The target is a bacterial Gfa-like protein, or possibly one domain of it. Its binding site spans several strands, the neighboring loops and the C-terminal tail, and the binder is an 87-residue minibinder.

Target sequence: MHYTVADEFRYAMNCHCSNCRRATGSAFKPIAGIEHHKLAVTKGSECLLIVGDATGHDAHCKACGSFLYSVVRGGEYVHIAMGSLVDAPAIRPSAHIFVGSKAPWFTITDDLPQYEKHVTA

Starting binder: GKSGKPYEIPLTLSNGKVVTLKAFPDEDYYYVLVINAKKLGNLEKLEPPAPNGYVNFAVERDKKLSDEEAIELIKKASRKLLDKVQQ

Co-folded model of the target and the binder:
């Protein structure tokens, strides 16, 4: 299973919500957001396990179970699980979101802004 | 959450600059993207910073609002955020 994505990410955040922790088996999901059309599945599209529908879903590798990306925003954007990228992207997370659901066994040691839920206006 | 058809909302800031908001309704939030935000300048001063010209944030959704009421809510919240760094 191979995919490519342009290194033109629009935003990146560390999401501590319970769904993200469960989906990754980790303390948080580091996401990088980019337009959906800039991601291409180049090999093994039949090996994707899709959870959800065309406008909103999570994509896993069917063979190994690795979480790869989520399709969001009515299908217009994807949130790449940054740990699934072989080549490190230029963008870095700018915040922690949903820290109200942060794992009690994990300590945030950076100085990024922390939000109980989403970054709200 | 389930995304609906996005709103496209022109927004005039206090300094006269105009941006377009694209707002995606979801279960508990409207997810708002500011189109061509790079022209605004000072984006590194946002919380969180958006120096690459991409600004996104959430507005709490009230499903009882009409489309027109939701658009005004989104505009008000967006202006509050953006005017703060455009002064």
């Amino acid at each position: 299973m191979h995919y490519t994505v342009a290194d033109e990410f629009r935003y990146a955040m560390n999401c501590h919500c319970s769904n993200c922790r469960r989906a990754t088996g980790s303390a948080f999901k580091p996401i990088a957001g980019i337009e959906h059309h800039k991601l291409a599945v180049t090999k093994g599209s039949e090996c994707l396990l899709i959870v959800g529908d065309a406008t909103g879903h999570d994509a896993h590798c069917k063979a190994c179970g690795s979480f790869l990306y989520s399709v969001v925003r009515g299908g217009e954007y994807v949130h790449i699980a940054m740990g699934s990228l072989v080549d490190a992207p230029a963008i870095r997370p700018s915040a922690h979101i949903f820290v109200g659901s942060k794992a009690p066994w994990f300590t945030i040691t950076d100085d990024l802004p922390q939000y109980e839920k989403h970054v709200t206006a | 959450g389930k995304s609906g058809k996005p709103y496209e909302i022109p927004l005039t800031l206090s300094n006269g600059k105009v941006v377009t908001l694209k707002a995606f309704p979801d279960e508990d939030y409207y997810y708002v993207l500011v189109i061509n935000a790079k022209k605004l300048g000072n984006l590194e001063k946002l919380e969180p910073p958006a120096p690459n010209g991409y600004v996104n944030f959430a507005v709490e959704r009230d499903k009882k609002l009409s489309d027109e009421e939701a658009i005004e809510l989104i505009k008000k919240a967006s202006r509050k955020l953006l005017d703060k760094v455009q002064q």

All structures and binding outcomes here are computed, not measured. Each trial makes substitutions in the running best, which is initially the starting binder.

Problem: Binder F24, on strand 2, rests against target R73 and E76. Binder L33, on strand 3, meets target Y77, and the binder's loop residue P49 grazes target S94. What does F24K+L33Q+P49L do?

Solution: Predicted binding is reduced, and the start remains the running best. The variant has no reliable placement on the target. Making two hydrophobic contact residues polar may be the cost, but the three substitutions cannot be separated.

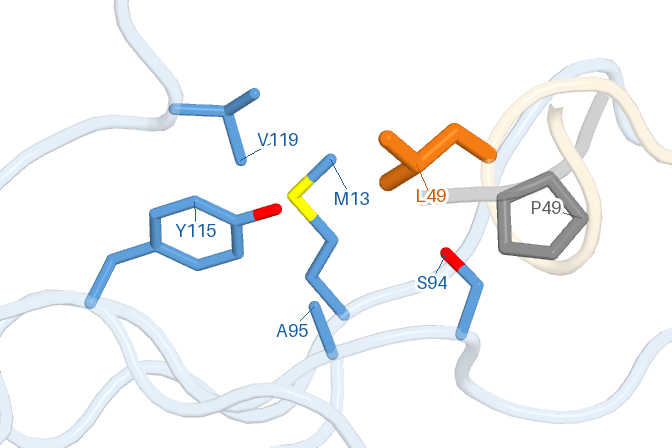
P49L is overlaid on the earlier pose near target S94, A95 and Y115, with the old side chain gray, the new one orange and target residues blue. Here and below, any dashes link polar atoms that lie close in one sampled model; the discussion ignores those that don't recur across predictions.

Problem: On binder strand 3, Y29 touches target H118 and L33 touches target Y77. The binder's loop residue Y54 lies against target R10 and Y11 and hydrogen-bonds to Y77. How does Y29K+L33P+Y54L fare?

Solution: It is predicted to bind worse and is dropped. Its contacts are uncertain. Proline tends to disrupt strands, and two aromatic rings also disappear, so several causes are plausible.

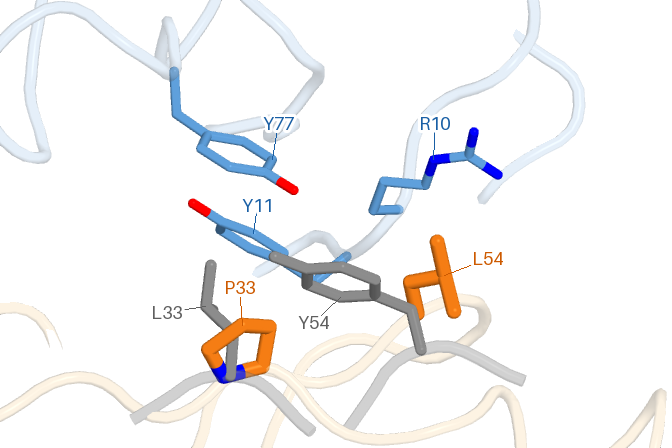
Y54L and L33P are overlaid on the earlier pose beside target R10, Y11 and Y77.

Problem: Y54F keeps the binder's ring against target R10 and Y11 but removes the hydroxyl that bonds to target Y77. What follows?

Solution: Predicted binding is improved, and Y54F enters the running best. The phenylalanine contacts all three target residues, although binder E47 and P48 loosen their hold around target Y115. A buried hydroxyl must repay the cost of leaving water, and this one may not have done so.

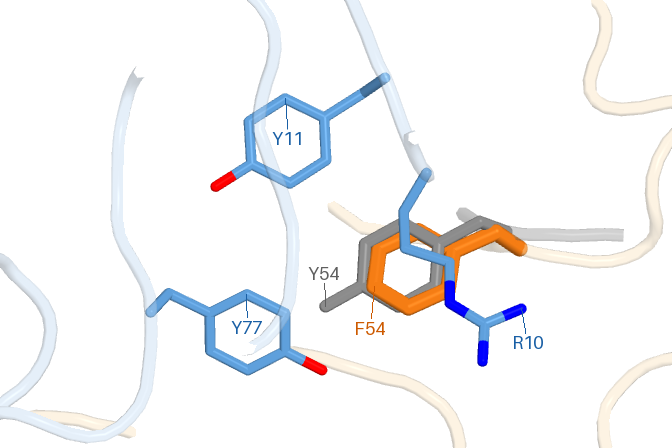
Y54F is shown with target R10, Y11 and Y77.

Problem: Binder Y31, on strand 3, contacts target R73 and H118. In the binder's loop, E47 brushes target Y115 and V119, while F54 covers target R10, Y11 and Y77. What comes of Y31F+E47Y+F54K?

Solution: The set is predicted to destabilize the complex greatly and is discarded. No dependable pose emerges. Putting a positive lysine near target R10 is a reasonable suspect, though it is not tested alone.

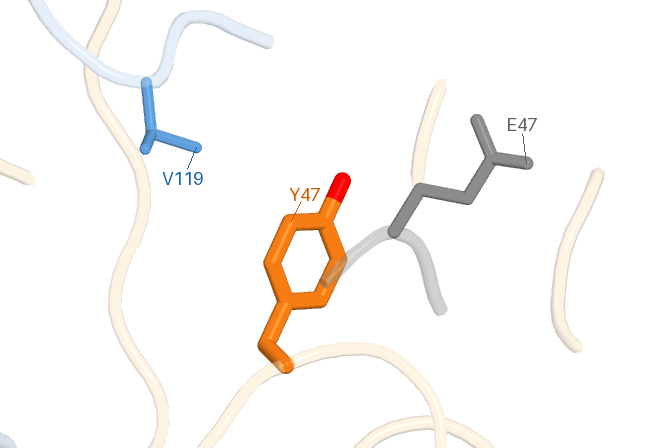
E47Y is overlaid on the earlier pose near target V119.

Problem: Binder K22, on strand 2, forms a salt bridge with target E76, and the binder's loop residue P48 touches target V119. On binder strand 4, A58 sits against target H118 and makes backbone hydrogen bonds with target V119 and A121. What is the effect of K22H+P48L+A58H?

Solution: Predicted binding is sharply reduced, so the running best stands. The binder cannot be placed with confidence. A weakened salt bridge or crowding along the target's tail could each contribute.

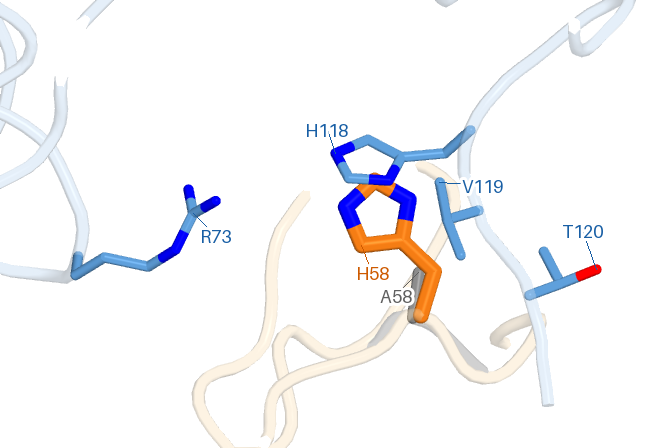
A58H is overlaid on the earlier pose among target R73, H118, V119 and T120.

Problem: What happens with A58L alone, at the binder position that touches target H118 and pairs with the tail's backbone?

Solution: This variant is predicted to bind far worse and is set aside, with no trustworthy pose to inspect. Backbone pairing holds two chains close together, probably leaving room for alanine's methyl group but not for leucine.

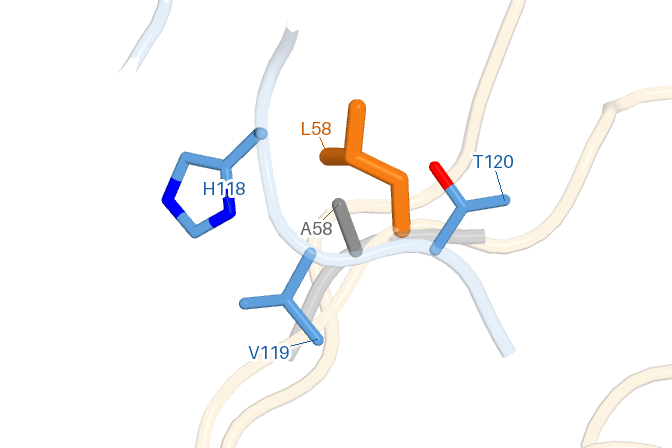
A58L is shown with target H118, V119 and T120.

Problem: Binder Y29 lies against target H118 and T120, and binder L33 against target Y77. Does Y29F+L33V change anything?

Solution: Predicted binding is essentially unchanged, and neither substitution is kept. Binder F29 retains both contacts and adds target K117, while binder V33 and F24 both touch target Y77. These conservative replacements appear to preserve the packing, though opposing effects could also cancel.

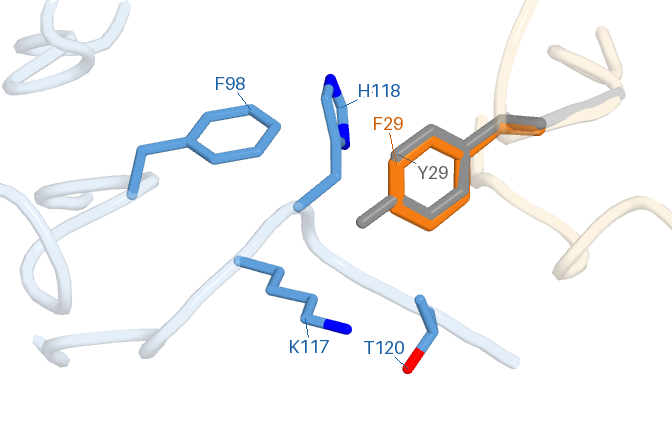
Y29F appears beside target F98, K117, H118 and T120.

Problem: Binder F54 presents its ring to target R10, Y11 and Y77. How does F54L, hydrophobic but not aromatic, compare?

Solution: It is predicted to diminish binding severely, so F54 stays. The new contacts cannot be assigned, but hydrophobicity alone seems insufficient. A flat ring probably fits the target's arginine and tyrosines better than a branched chain does.

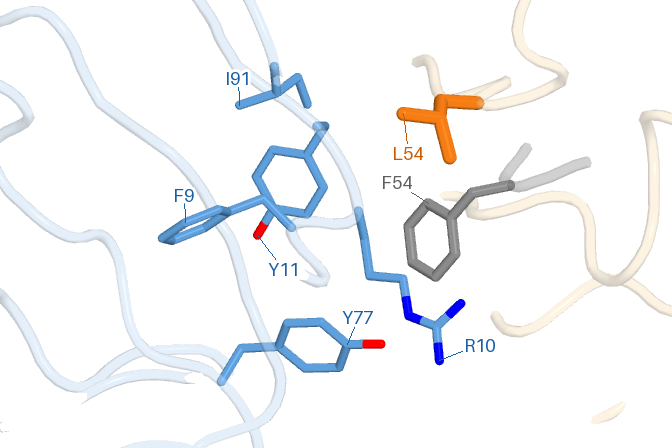
F54L is shown among target F9, R10, Y11, Y77 and I91.

Problem: Binder N56, on strand 4, only skims target Y11. What does the extra methylene of N56Q do?

Solution: Predicted binding is about the same, and N56 remains. The glutamine does settle against target Y11, but that contact may merely offset the cost of ordering a more flexible side chain.

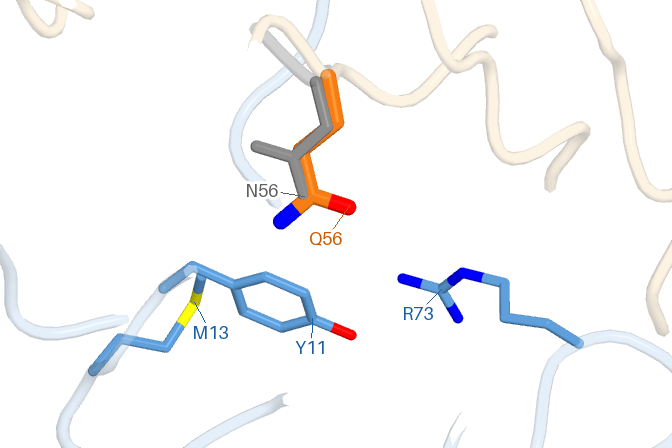
N56Q appears with target Y11, M13 and R73.

Problem: Binder N56 lightly touches target Y11. On binder helix 1, A77 grazes target A121 and L81 rests against it. What results from N56H+A77I+L81Y?

Solution: The combination is predicted to destabilize the complex and is not kept. Binder I77 meets target A121, but binder H56 only brushes target M13, and binder Y81 finds no lasting partner. The pose moves, and binder A58 loses its backbone bond to target A121, suggesting that the added bulk disturbs the pairing.

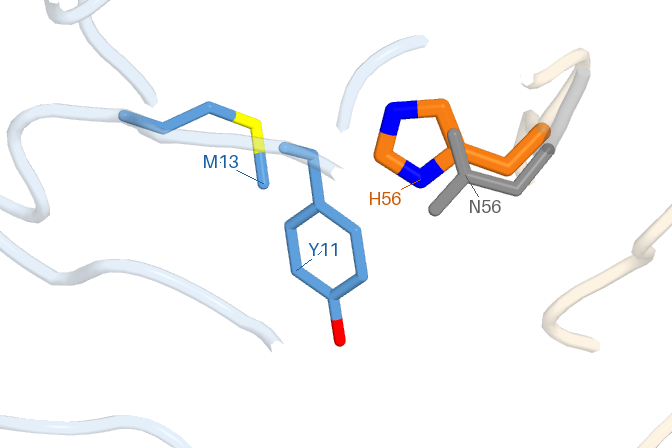
N56H is shown beside target Y11 and M13.

Problem: Binder L33 contacts target Y77, while binder A58 touches target H118 and pairs with V119 and A121. How does L33Y+A58E turn out?

Solution: Predicted binding is greatly reduced, and the pair is dropped. No reliable arrangement is found. The tyrosine's share is unknown, but every variant that enlarges binder position 58 fares badly, consistent with a tight space.

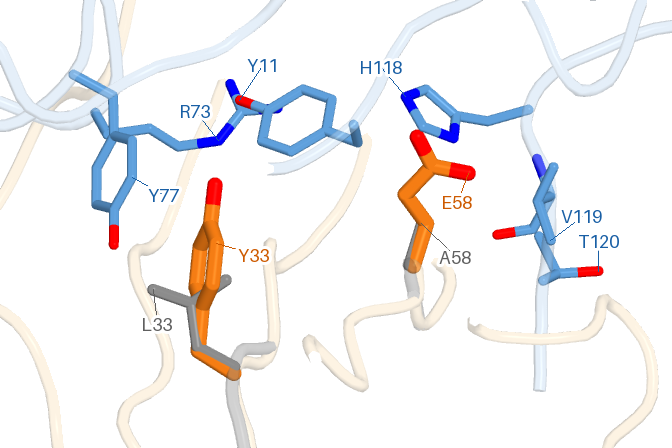
A58E and L33Y are overlaid on the earlier pose near target Y11, Y77, H118 and V119.

Problem: Binder F57, on strand 4, leans on target A121. What does F57I do there?

Solution: It is predicted to bind worse, leaving the running best as it is. Isoleucine hardly reaches target A121, perhaps because it branches next to the backbone and carries less of its bulk outward.

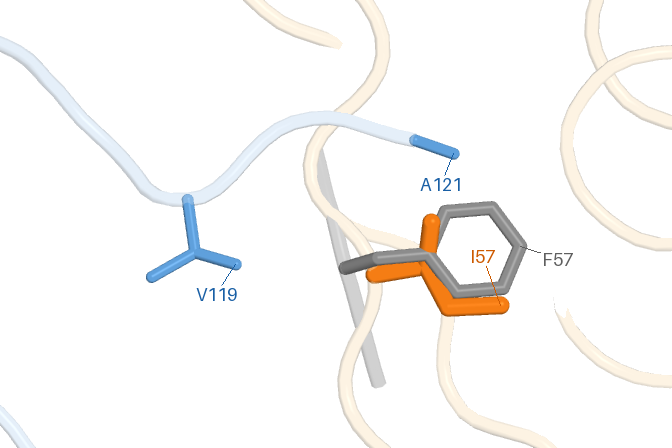
F57I appears with target V119 and A121.

Problem: Binder F24 lies against target R73 and E76, and binder F57 against target A121. What about F24W+F57L?

Solution: The pair is predicted to boost binding, and both join the running best. Binder W24 keeps the old contacts, reaches target Y77, and hydrogen-bonds to target E76 and the R73 backbone. Binder L57 meets target V119. The pose shifts, moving binder Y29 from target H118 to F98 and bringing binder L33 onto target Y11 as binder F54 leaves it. Tryptophan's larger ring and NH donor plausibly help, but neither substitution is isolated.

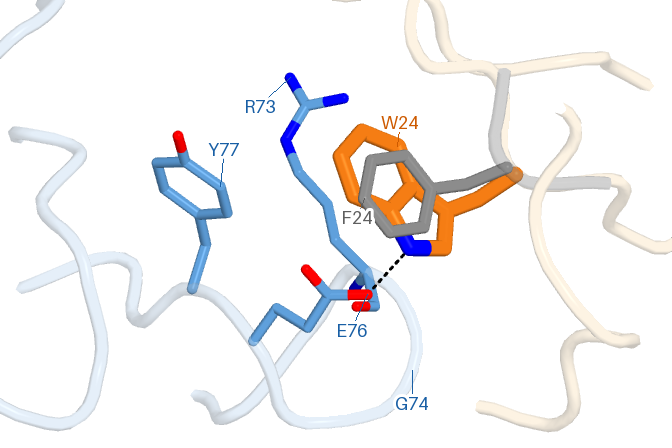
F24W is shown with target R73, G74, E76 and Y77.

Problem: Binder Y29 now sits against target F98 and K117. What does Y29F do in this setting?

Solution: It is predicted to stabilize the complex and is carried forward. Binder F29 keeps both partners and adds target A121, which binder K80 releases. The less polar ring may suit the surroundings of target F98. The earlier trial with Y29F had a different pose and included L33V, and either could explain the difference.

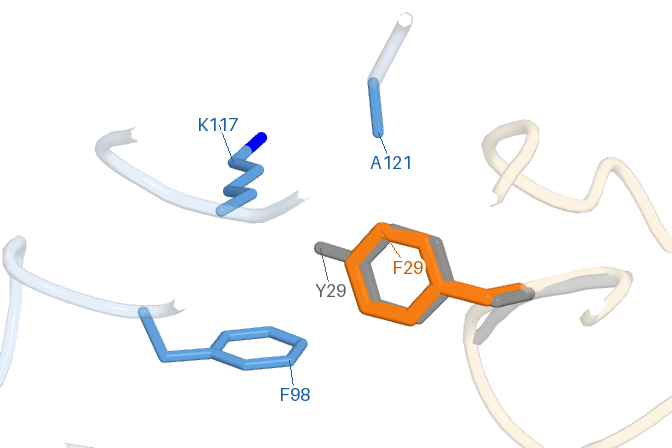
Y29F appears among target F98, K117 and A121.

Problem: Binder F29 touches target F98, K117 and A121. Binder E47 meets target P113 and makes a backbone hydrogen bond to target Y115. Binder N56 now contacts target Y11 and M13 and hydrogen-bonds to R73. How does F29Y+E47G+N56T fare?

Solution: Predicted binding is reduced, and none is adopted. Binder Y29 keeps only target F98, binder G47 just skims target S94 and P113, and binder T56 retains its packing without the hydrogen bond. New contacts elsewhere in the binder's loop apparently fail to cover these losses.

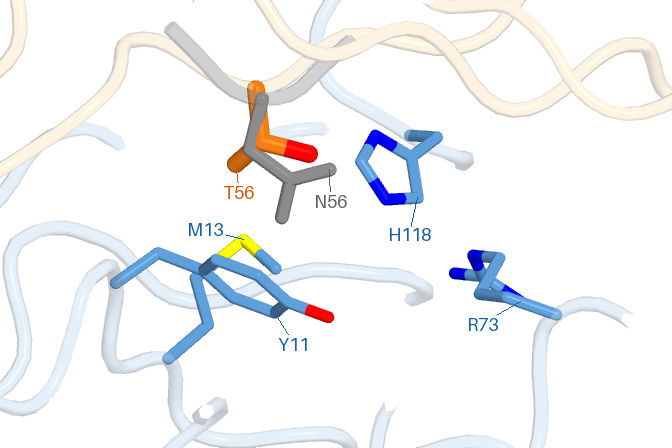
N56T is shown with target Y11, M13, R73 and H118.

Problem: S3, in the binder's N-terminal loop, hydrogen-bonds to the backbone of target G74. What is the effect of S3Q?

Solution: Predicted binding is practically unchanged, so S3 stays. Glutamine makes no persistent target contact, suggesting that this peripheral bond contributes little.

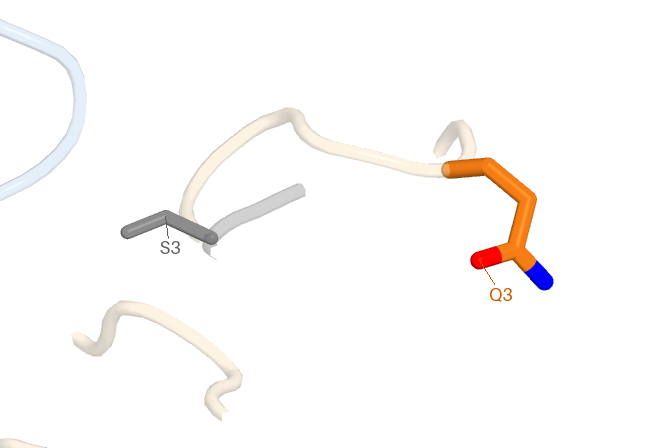
S3Q is shown with the old binder overlaid on the new pose and no target residue near enough to draw.

Problem: Binder L33 contacts target Y11 and Y77, while binder N56 touches target Y11 and M13 and bonds to R73. What follows from L33A+N56Q?

Solution: The variant is predicted to bind far worse and is discarded. Binder A33 has no stable target contact, binder Q56 keeps only target Y11, and binder L57 comes off target V119. Losing leucine's packing is a likely cause. However, N56Q was neutral before asparagine had its present contacts, so it may also matter now.

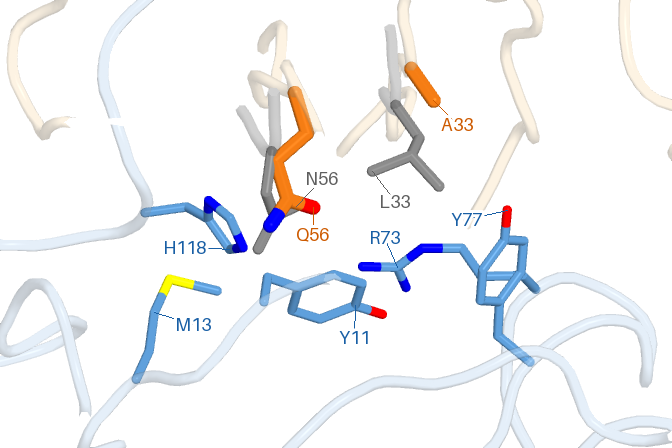
N56Q and L33A appear with target Y11, M13, R73 and Y77.

Problem: In the binder's loops, G4 has no regular target partner and I35 grazes target Y77. On its helix, L81 touches target T120. What does G4T+I35E+L81H do?

Solution: Predicted binding is improved, and all three are kept. Binder T4 reaches target T55, binder E35 hydrogen-bonds to target Y77, and binder H81 stays against target T120. Binder E60 also gains target K117, while binder W24 gives up its bond to target E76 and its contact with Y77. Polar side chains may suit these edge positions, though no one substitution can take the credit.

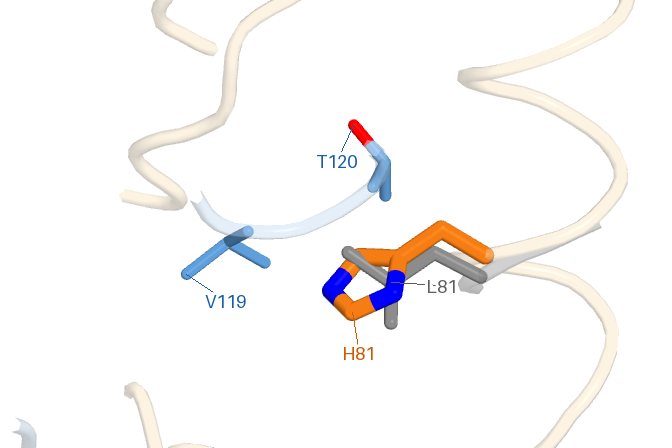
L81H is shown beside target V119 and T120.

The overall best design carries G4T+F24W+Y29F+I35E+Y54F+F57L+L81H. It is predicted to bind far better than the start, with a confidently modelled interface.

Final binder: GKSTKPYEIPLTLSNGKVVTLKAWPDEDFYYVLVENAKKLGNLEKLEPPAPNGFVNLAVERDKKLSDEEAIELIKKASRKHLDKVQQ

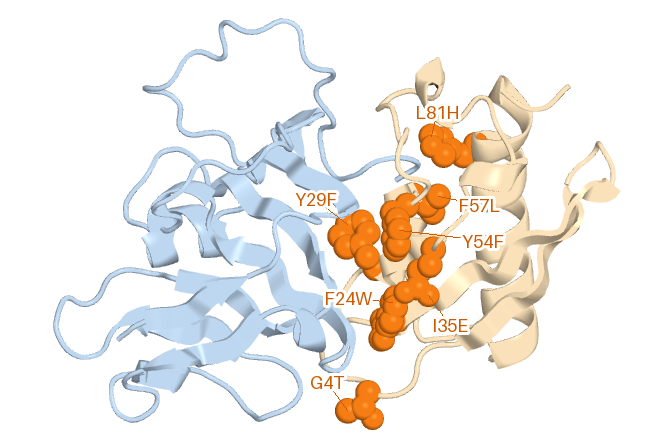
The whole final complex shows the target in pale blue and the binder in pale orange, with side chains that differ from the start as orange spheres.

Against this target, the predictions favor a binder whose strand 4 pairs closely with the target's tail around V119. That calls for a small residue, alanine, at binder position 58. Next door, leucine at 57 works in combination with W24, whereas isoleucine alone reduces predicted binding.

Around that pairing, the predictions favor aromatic and hydrophobic binder residues: phenylalanine at 54 against target R10, phenylalanine at 29 against target F98 and K117, tryptophan at 24 against target R73 and E76, and leucine at 33 against target Y11 and Y77. The best model also has salt bridges from binder K22 and E60 to target E76 and K117, and hydrogen bonds from binder N56 and E35 to target R73 and Y77, though their individual worth is untested.

The clearest things to avoid are bulk at binder position 58 and loss of the ring at 54. Combined substitutions also caution against alanine, proline or a polar side chain at 33.